# Mutations in a minibinder against a JAB1/MPN/MOV34 protein

The target was a JAB1/MPN/MOV34 metalloenzyme domain-containing protein from Bacteria candidate phyla.

Target sequence: MGSLRIAADLLAAMRAHGEETFPDECCGALLREAGGSLSLRRWTNIQNQLHRDDPEKHPRNARTAYYIDPKELLAVTRELDEAGGAIAALYHSHPDHAAYFSAEDRARAVIEDWDEPIYPDAAYIVLSVMGGEARDIKAFVWDDDAREFVEQDVEADQ

Starting binder: MDAVKEIERLLRLALQFNHDAEEAFEEVMDEAGYTKEELREILDEDPDVFDDPFRRILKKYIEQ

Folding the sequences together gives this model.
């Protein structure tokens, strides 16, 4: 059984992010800097705005869907290019649901026509937030032999 | 900044994190200042500069 070690303050920041946005889904990333240290980036889920502006085109709201502010996606991209870093993990919350890797989560992580993971080297972290309170955090990584995402334990790195 | 590298990273993020990935990719390209014409020029100079499946997705994008 593999495990993913994450600094305790980064795990606390993920939990805080999920609790702050409840009952909406939160999204973010752990970036690995060129020197190997990890840092967290919170993204803004603007799905509620899209739903309000055009509910026929965007029938889901932020409780069940996410749409990350394009300015924030660009900012992370340019930060990684300048610093020489990479995305180590991608996280999102499941409001009022368990921390599992759903069929929809898998569909978003794989380019279906090619059955290729978008980020083969990144961990996908799912945070359960039940009734506004952060619960389980689980990590899922691509196993190229199995062609599936497999669960890994998340361990706090003190 | 290498435009090829940046465009591929933006496409990966849009595909992963936005339930409406095509709309999201168009918006990030606009925010970054890349036009379809610039992307077309990149692909014309080296059609294989992007690996599949990104190459196919990008070709479809510029033909719209």
């Amino acid at each position: 059984m593999g495990s993913l070690r994450i600094a305790a303050d980064l795990l606390a920041a993920m939990r805080a992010h999920g609790e702050e946005t409840f009952p909406d889904e939160c999204c973010g990333a752990l970036l690995r800097e060129a020197g190997g240290s990890l840092s967290l980036r919170r993204w803004t889920n603007i799905q509620n705005q899209l739903h309000r502006d055009d509910p026929e085109k965007h029938p889901r709201n932020a409780r069940t869907a996410y749409y990350i502010d394009p300015k924030e996606l660009l900012a992370v991209t340019r930060e990684l290019d300048e610093a020489g870093g990479a995305i180590a993990a991608l996280y999102h919350s499941h409001p009022d649901h368990a921390a599992y890797f759903s069929a929809e989560d898998r569909a978003r992580a794989v380019i279906e026509d090619w059955d290729e993971p978008i980020y083969p080297d990144a961990a996908y972290i799912v945070l359960s937030v039940m009734g506004g309170e952060a619960r389980d955090i689980k990590a899922f990584v691509w196993d190229d032999d199995a062609r599936e995402f497999v669960e890994q334990d998340v361990e706090a790195d003190q | 900044m290498d435009a090829v590298k940046e465009i591929e990273r933006l496409l990966r993020l849009a595909l992963q994190f936005n339930h409406d990935a095509e709309e999201a990719f168009e918006e990030v390209m606009d925010e970054a200042g890349y036009t379809k014409e610039e992307l077309r020029e990149i692909l014309d100079e080296d059609p294989d500069v992007f690996d599949d499946p990104f190459r196919r997705i990008l070709k479809k994008y510029i033909e719209q």

All structures and binding effects here are computed predictions that would need testing by experiment.

## E6I + Q16V

In the starting binder's first helix, Glu6 formed a salt bridge with target Arg78, while Gln16 lay against target Leu90 and Tyr119 and hydrogen-bonded to Tyr124. The mutant was far less likely to bind, by the model, and was dropped. It could not be placed reliably, so neither mutation could be singled out.

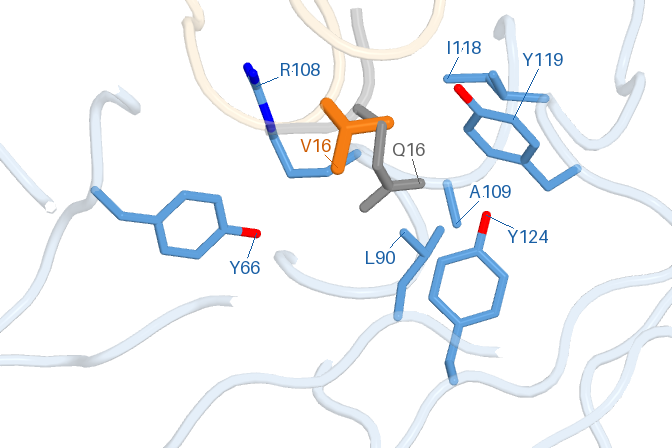
Q16V near target Leu90, Tyr119 and Tyr124, with the old side chain gray, the new one orange and target residues blue. In every panel, a dashed line is a polar contact in that particular model; the description keeps to bonds found in a majority of the models.

## R12W

Binder Arg12, in helix 1, rested on target Ile118 and Tyr119 and hydrogen-bonded to the Ile118 backbone. The modelled interface deteriorated, and arginine stayed. Tryptophan touched target Ile111 and Ile118 in a shifted pose, but its nonpolar surface apparently did not make up for the lost hydrogen bond.

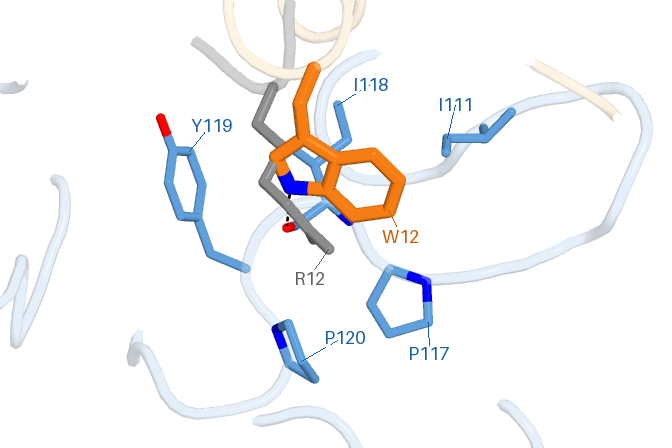
R12W beside target Ile111, Ile118 and Tyr119.

## R9K + F17L + A32T

Binder Arg9 paired with target Asp81, binder Phe17 sat among target Cys27, Trp43, Tyr66, Ile68 and Leu90, and binder Ala32 met target Leu74 and Arg78. By the model, binding became far less likely, and the starting binder remained the working design. No dependable structure emerged to explain why.

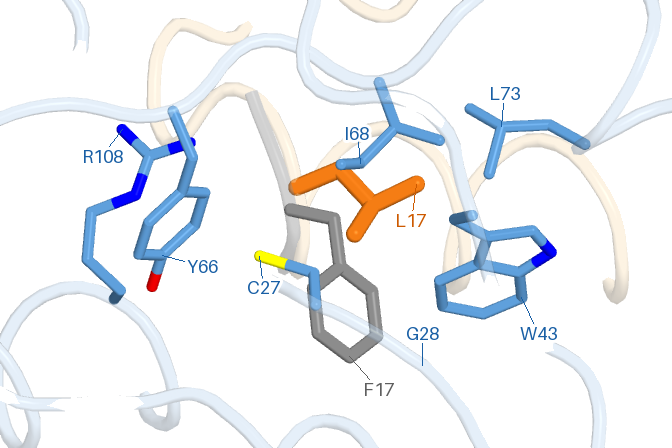
F17L among target Cys27, Trp43, Tyr66 and Ile68.

## Q16A + E23A

Binder Gln16 hydrogen-bonded to target Tyr124, and binder Glu23, in helix 2, made a salt bridge with target Lys57 and a hydrogen bond to His58. The modelled interface improved, and this mutant became the working design.

Binder Ala16 settled against target Ile118 and Tyr119, and the backbone of binder Ala23 bonded to target Tyr67. Small, helix-favoring side chains may have allowed a better fit, though the two contributions were not separated.

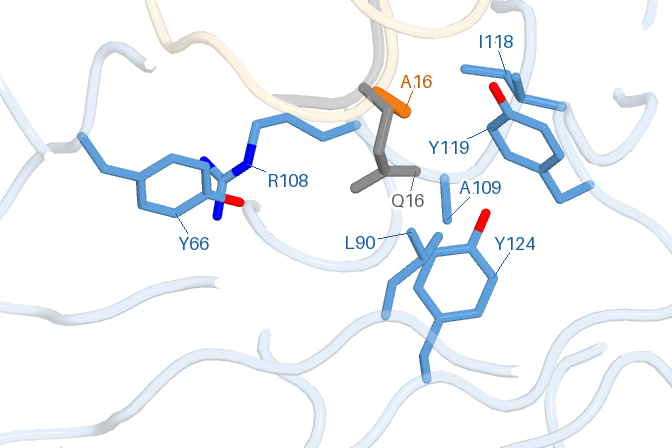
Q16A near target Leu90, Ile118, Tyr119 and Tyr124.

## F17L

At the end of helix 1, binder Phe17 now contacted target Trp43, Ile68 and Leu90. The mutant was more likely to bind, by the model, and was carried forward.

Leucine kept the contacts with target Trp43 and Leu90, suggesting that this hydrophobic pocket suited a smaller aliphatic group. The earlier triple mutant had included the same mutation, so its result probably reflected the accompanying changes or the different background.

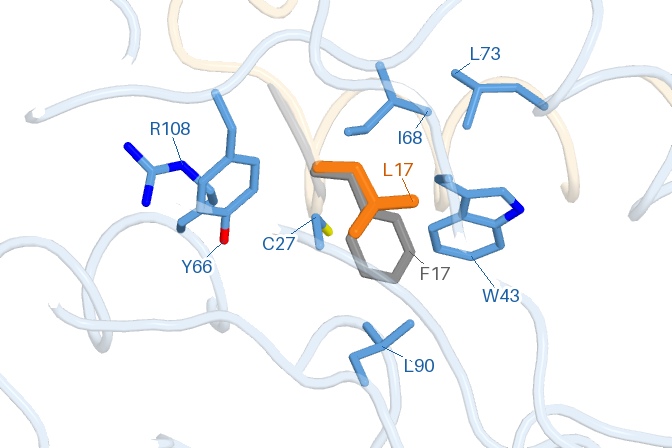
F17L among target Trp43, Ile68 and Leu90.

## N18G + P53N

Binder Asn18, in the loop after helix 1, touched target Tyr67 and hydrogen-bonded to the Ile68 backbone. Binder Pro53, in helix 4, lay against target Ile111 and Trp114. The modelled interface deteriorated sharply, and both mutations were discarded. No reliable pose remained, and either lost contacts or added backbone flexibility could have been responsible.

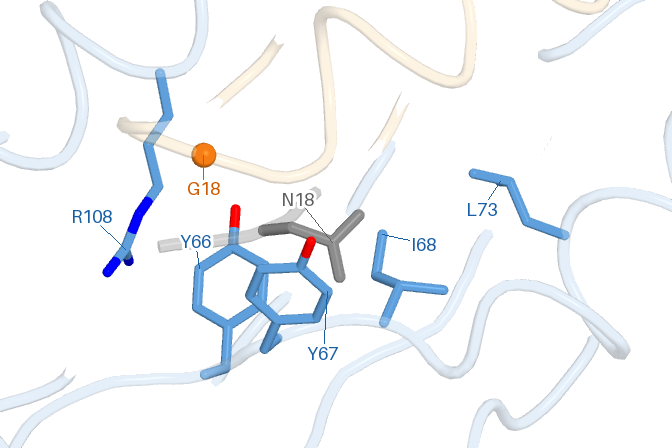
N18G beside target Tyr66, Tyr67 and Ile68.

## L13Y + A14Q

In helix 1, binder Leu13 leaned on target Leu73, which binder Ala14 only grazed. The model made this mutant less likely to bind, and it was set aside. The binder took a different pose, with its Tyr13 against target Pro70, Leu73 and Leu74 and bonded to the Pro70 backbone, while its Gln14 found no steady partner. The larger side chains may not have fitted the original arrangement.

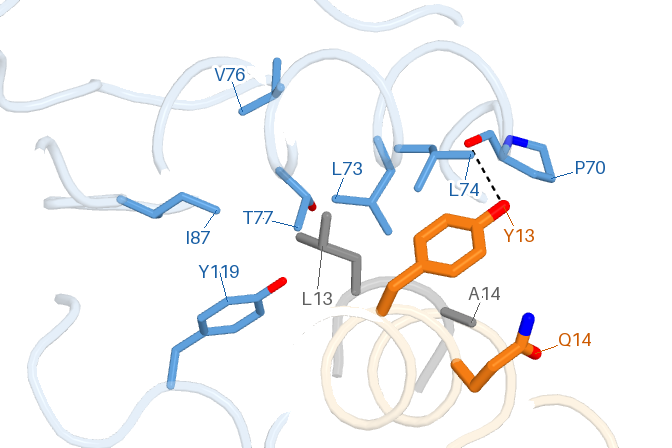
L13Y + A14Q near target Pro70, Leu73 and Leu74.

## R12V + A23Y

Binder Arg12 bonded to the backbone of target Ile118, and the backbone of binder Ala23 to target Tyr67. The modelled interface deteriorated, leaving the working design unchanged. In a shifted pose, binder Tyr23 reached target Ile46, Leu50, Tyr67 and Pro70, but binder Val12 hardly met target Ile118. As with R12W, losing arginine's hydrogen bond was a plausible cost.

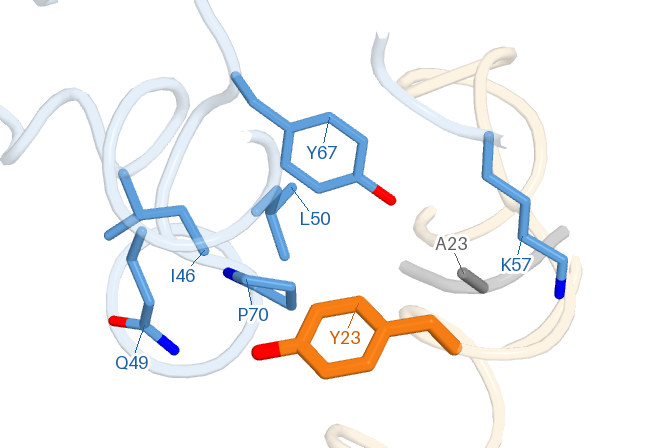
A23Y near target Ile46, Leu50, Tyr67 and Pro70.

## D52F

Binder Asp52, in the loop before helix 4, touched target Trp114. The mutant was about as likely to bind, by the model, and aspartate stayed. Phenylalanine met the same tryptophan and nothing new, suggesting that this contact depended little on side-chain chemistry.

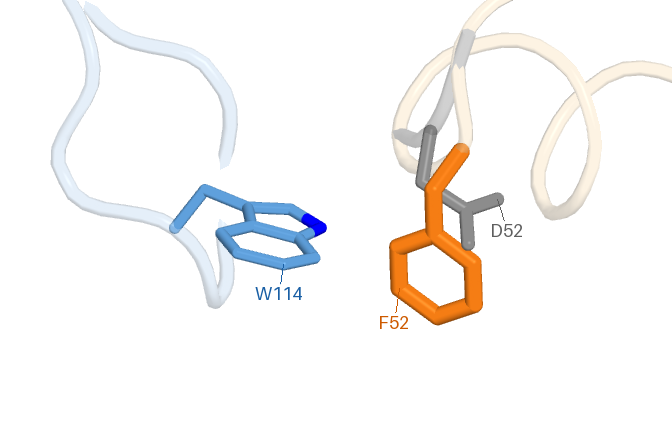
D52F beside target Trp114.

## K5N + H19V + D52E

Binder Lys5 had no steady contact, and binder Asp52 touched target Trp114. The binder's loop residue His19 lay on target Ala65 and shared a backbone-to-backbone hydrogen bond with Tyr66. The modelled interface deteriorated greatly, and the mutant was dropped.

Binder Asn5 stayed unengaged, while Val19 and Glu52 only brushed target Arg108 and Trp114, respectively. The lost backbone pairing was a likely contributor, but H19V was not tested alone.

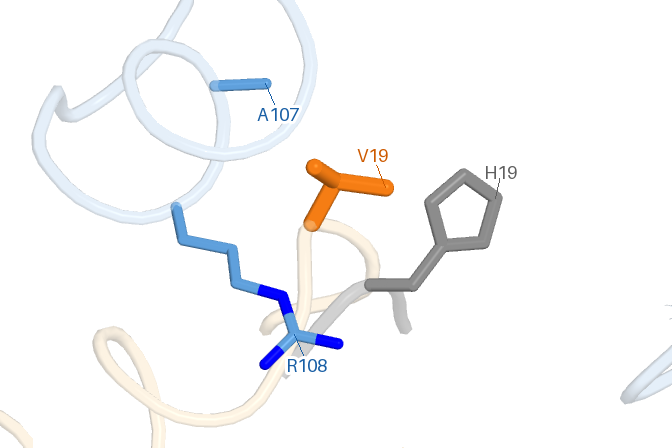
H19V near target Ala107 and Arg108.

## L10V + V28E

Binder Leu10 covered target Leu74 and Thr77, and binder Val28, in helix 2, covered target Pro70 and Leu74. Binding was much less likely, by the model, and neither mutation was kept. The binder had no trustworthy placement. Shortening one hydrophobic side chain and charging the other may have spoiled the match to this largely nonpolar patch.

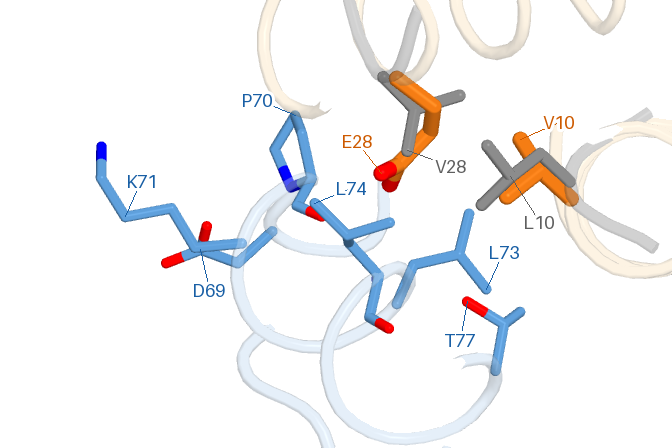
L10V + V28E near target Pro70, Leu74 and Thr77.

## V28F

Binder Val28 sat against Pro70 and Leu74 on a target helix. With phenylalanine there, the modelled interface deteriorated severely, so valine stayed. The ring kept both contacts, but binder Leu10 lost target Leu74 and Thr77. The extra bulk probably disturbed the seating of helix 1.

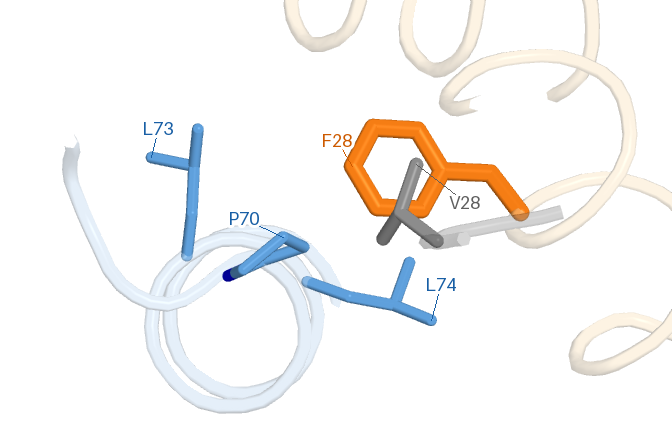
V28F beside target Pro70, Leu73 and Leu74.

## L15G

Binder Leu15 made only glancing contact with target Arg108 and Ile118. This mutant was far less likely to bind, by the model, and was discarded. It could not be placed with confidence, which such light contacts did not explain. Glycine may have destabilized helix 1.

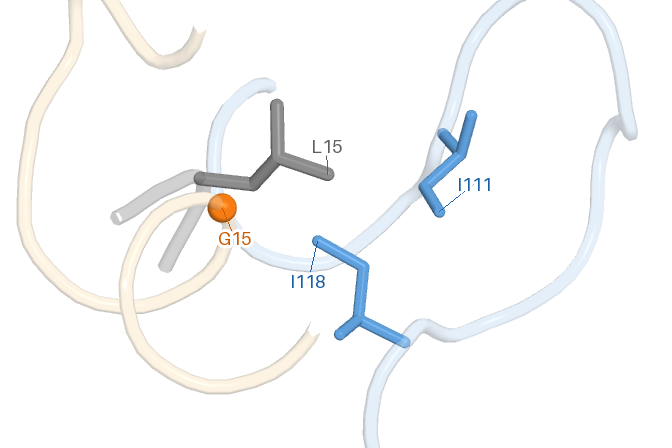
L15G near target Ile111 and Ile118.

## M1S + R9A + E31Q

Binder Met1 skimmed target Asp81, and binder Arg9 paired with that aspartate and touched target Thr77. Binder Glu31, in helix 2, touched target Leu74 and formed a salt bridge with Lys71. The modelled interface improved, and all three mutations entered the working design.

Binder Ser1 had no steady contact and Ala9 only faint ones, while Gln31 lay against target Pro70 and Lys71 and bonded to the Lys71 backbone. That bond may have helped, but no mutation was isolated. The two salt bridges appeared dispensable in this combination.

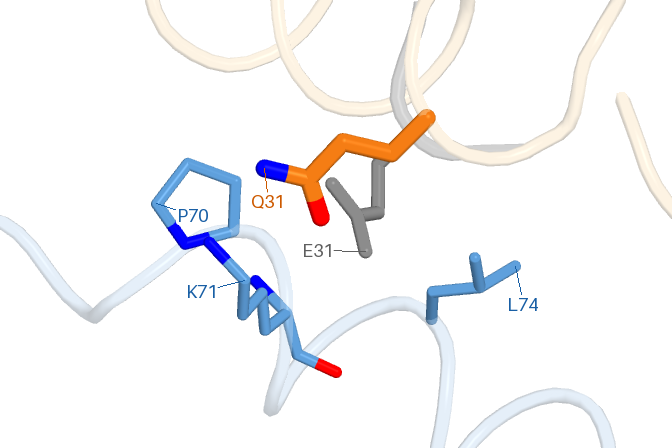
E31Q beside target Pro70, Lys71 and Leu74.

## D20G + A24E + I57V

Binder Asp20 touched target His58 and Tyr67, binder Ala24 sat against the same tyrosine, and binder Ile57 grazed target Ile111. By the model, the mutant was much less likely to bind, and it was not kept.

Binder Glu24 hydrogen-bonded to target Tyr67, but binder Gly20 and Val57 made no steady contacts. Binder His19 also lost its bonds to target Tyr66 and Glu104, suggesting that the loop had been unsettled.

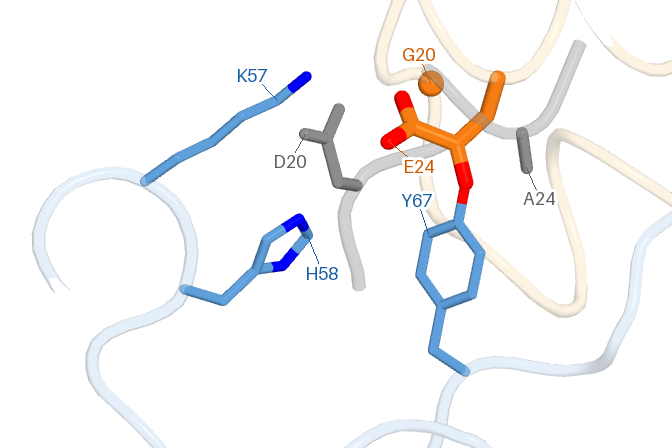
D20G + A24E near target Lys57, His58 and Tyr67.

## P53L

Binder Pro53 rested on target Ile111 and Trp114 at the start of helix 4. The modelled interface deteriorated greatly, and proline stayed. Leucine kept target Ile111 but exchanged Trp114 for Glu116, and binder Asp20 lost its hold on target His58 and Tyr67. Proline's compact, rigid ring probably helped position the binder.

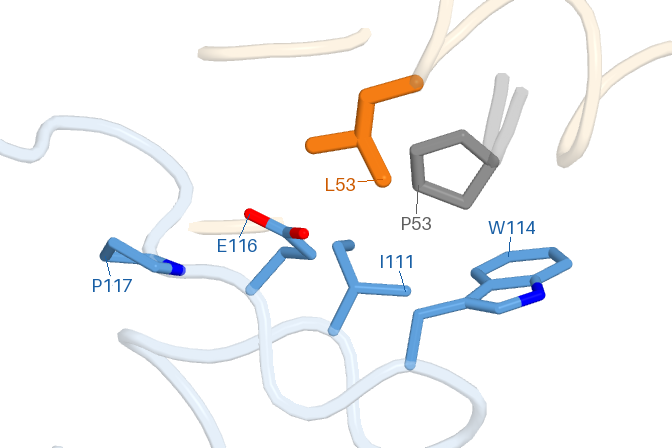
P53L near target Ile111, Trp114 and Glu116.

## R12M + V28F + R56V

Binder Arg12 bonded to target Ile118, binder Val28 touched target Pro70 and Leu74, and binder Arg56 paired with target Asp113 while lying on Trp114. Binding became far less likely, by the model, and the working design stood.

The pose shifted. Binder Met12 still touched target Ile118 and Tyr119, and binder Val56 target Trp114, but both polar bonds were gone. Binder Phe28 met only target Pro70. V28F had been costly alone and may have explained much of the loss.

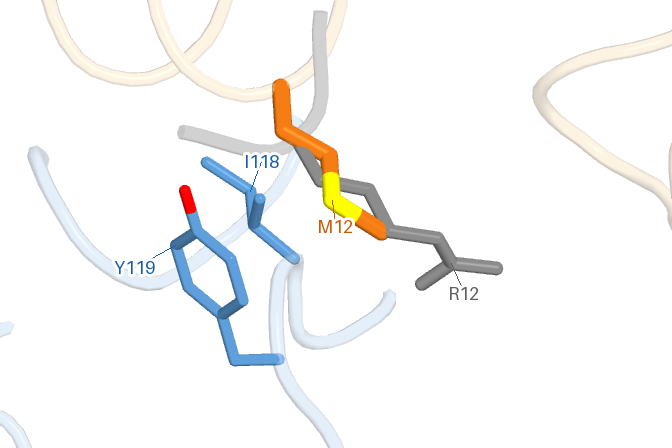
R12M beside target Ile118 and Tyr119.

## Final design: M1S + R9A + Q16A + F17L + E23A + E31Q

The best design carried these six mutations. By the model, it was far more likely to bind than the starting binder, and its interface was predicted with confidence.

Final sequence: SDAVKEIEALLRLALALNHDAEAAFEEVMDQAGYTKEELREILDEDPDVFDDPFRRILKKYIEQ

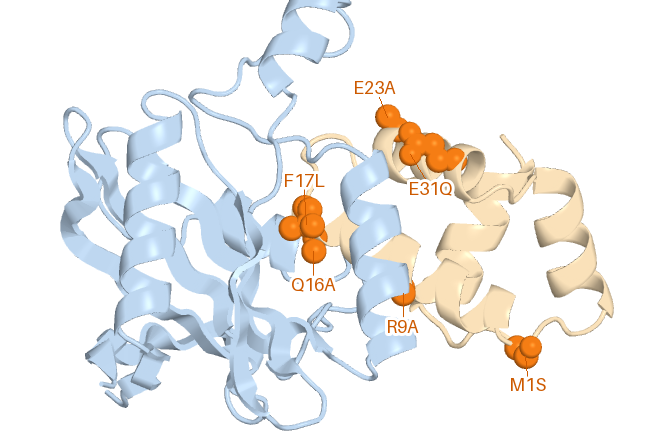
The final complex, with the target pale blue, the binder pale orange and side chains that differ from the start as orange spheres.

## What the predictions favored

The predictions favored modestly sized nonpolar side chains across the interface. Binder Leu17 occupied the target's Trp43, Ile68 and Leu90 pocket, and binder Ala16 fitted against target Ile118 and Tyr119. Binder Leu10, Leu13 and Val28 covered the target helix from Pro70 to Thr77, while binder Pro53 met target Ile111 and Trp114.

They also favored polar residues that bonded to the target's backbone: binder Arg12, Asn18, His19 and Gln31 engaged target Ile118, Ile68, Tyr66 and Lys71, respectively. Of these, only Arg12 was mutated alone. The salt bridges from binder positions 9, 23 and 31 could be given up, and position 52 accepted aspartate or phenylalanine.

The clearest binder changes to avoid were tryptophan at 12, glycine at 15, phenylalanine at 28 and leucine at 53. Combined mutants also argued, less directly, against added bulk at 13 and 14, a charge at 28 and changes to the loop from 18 to 20.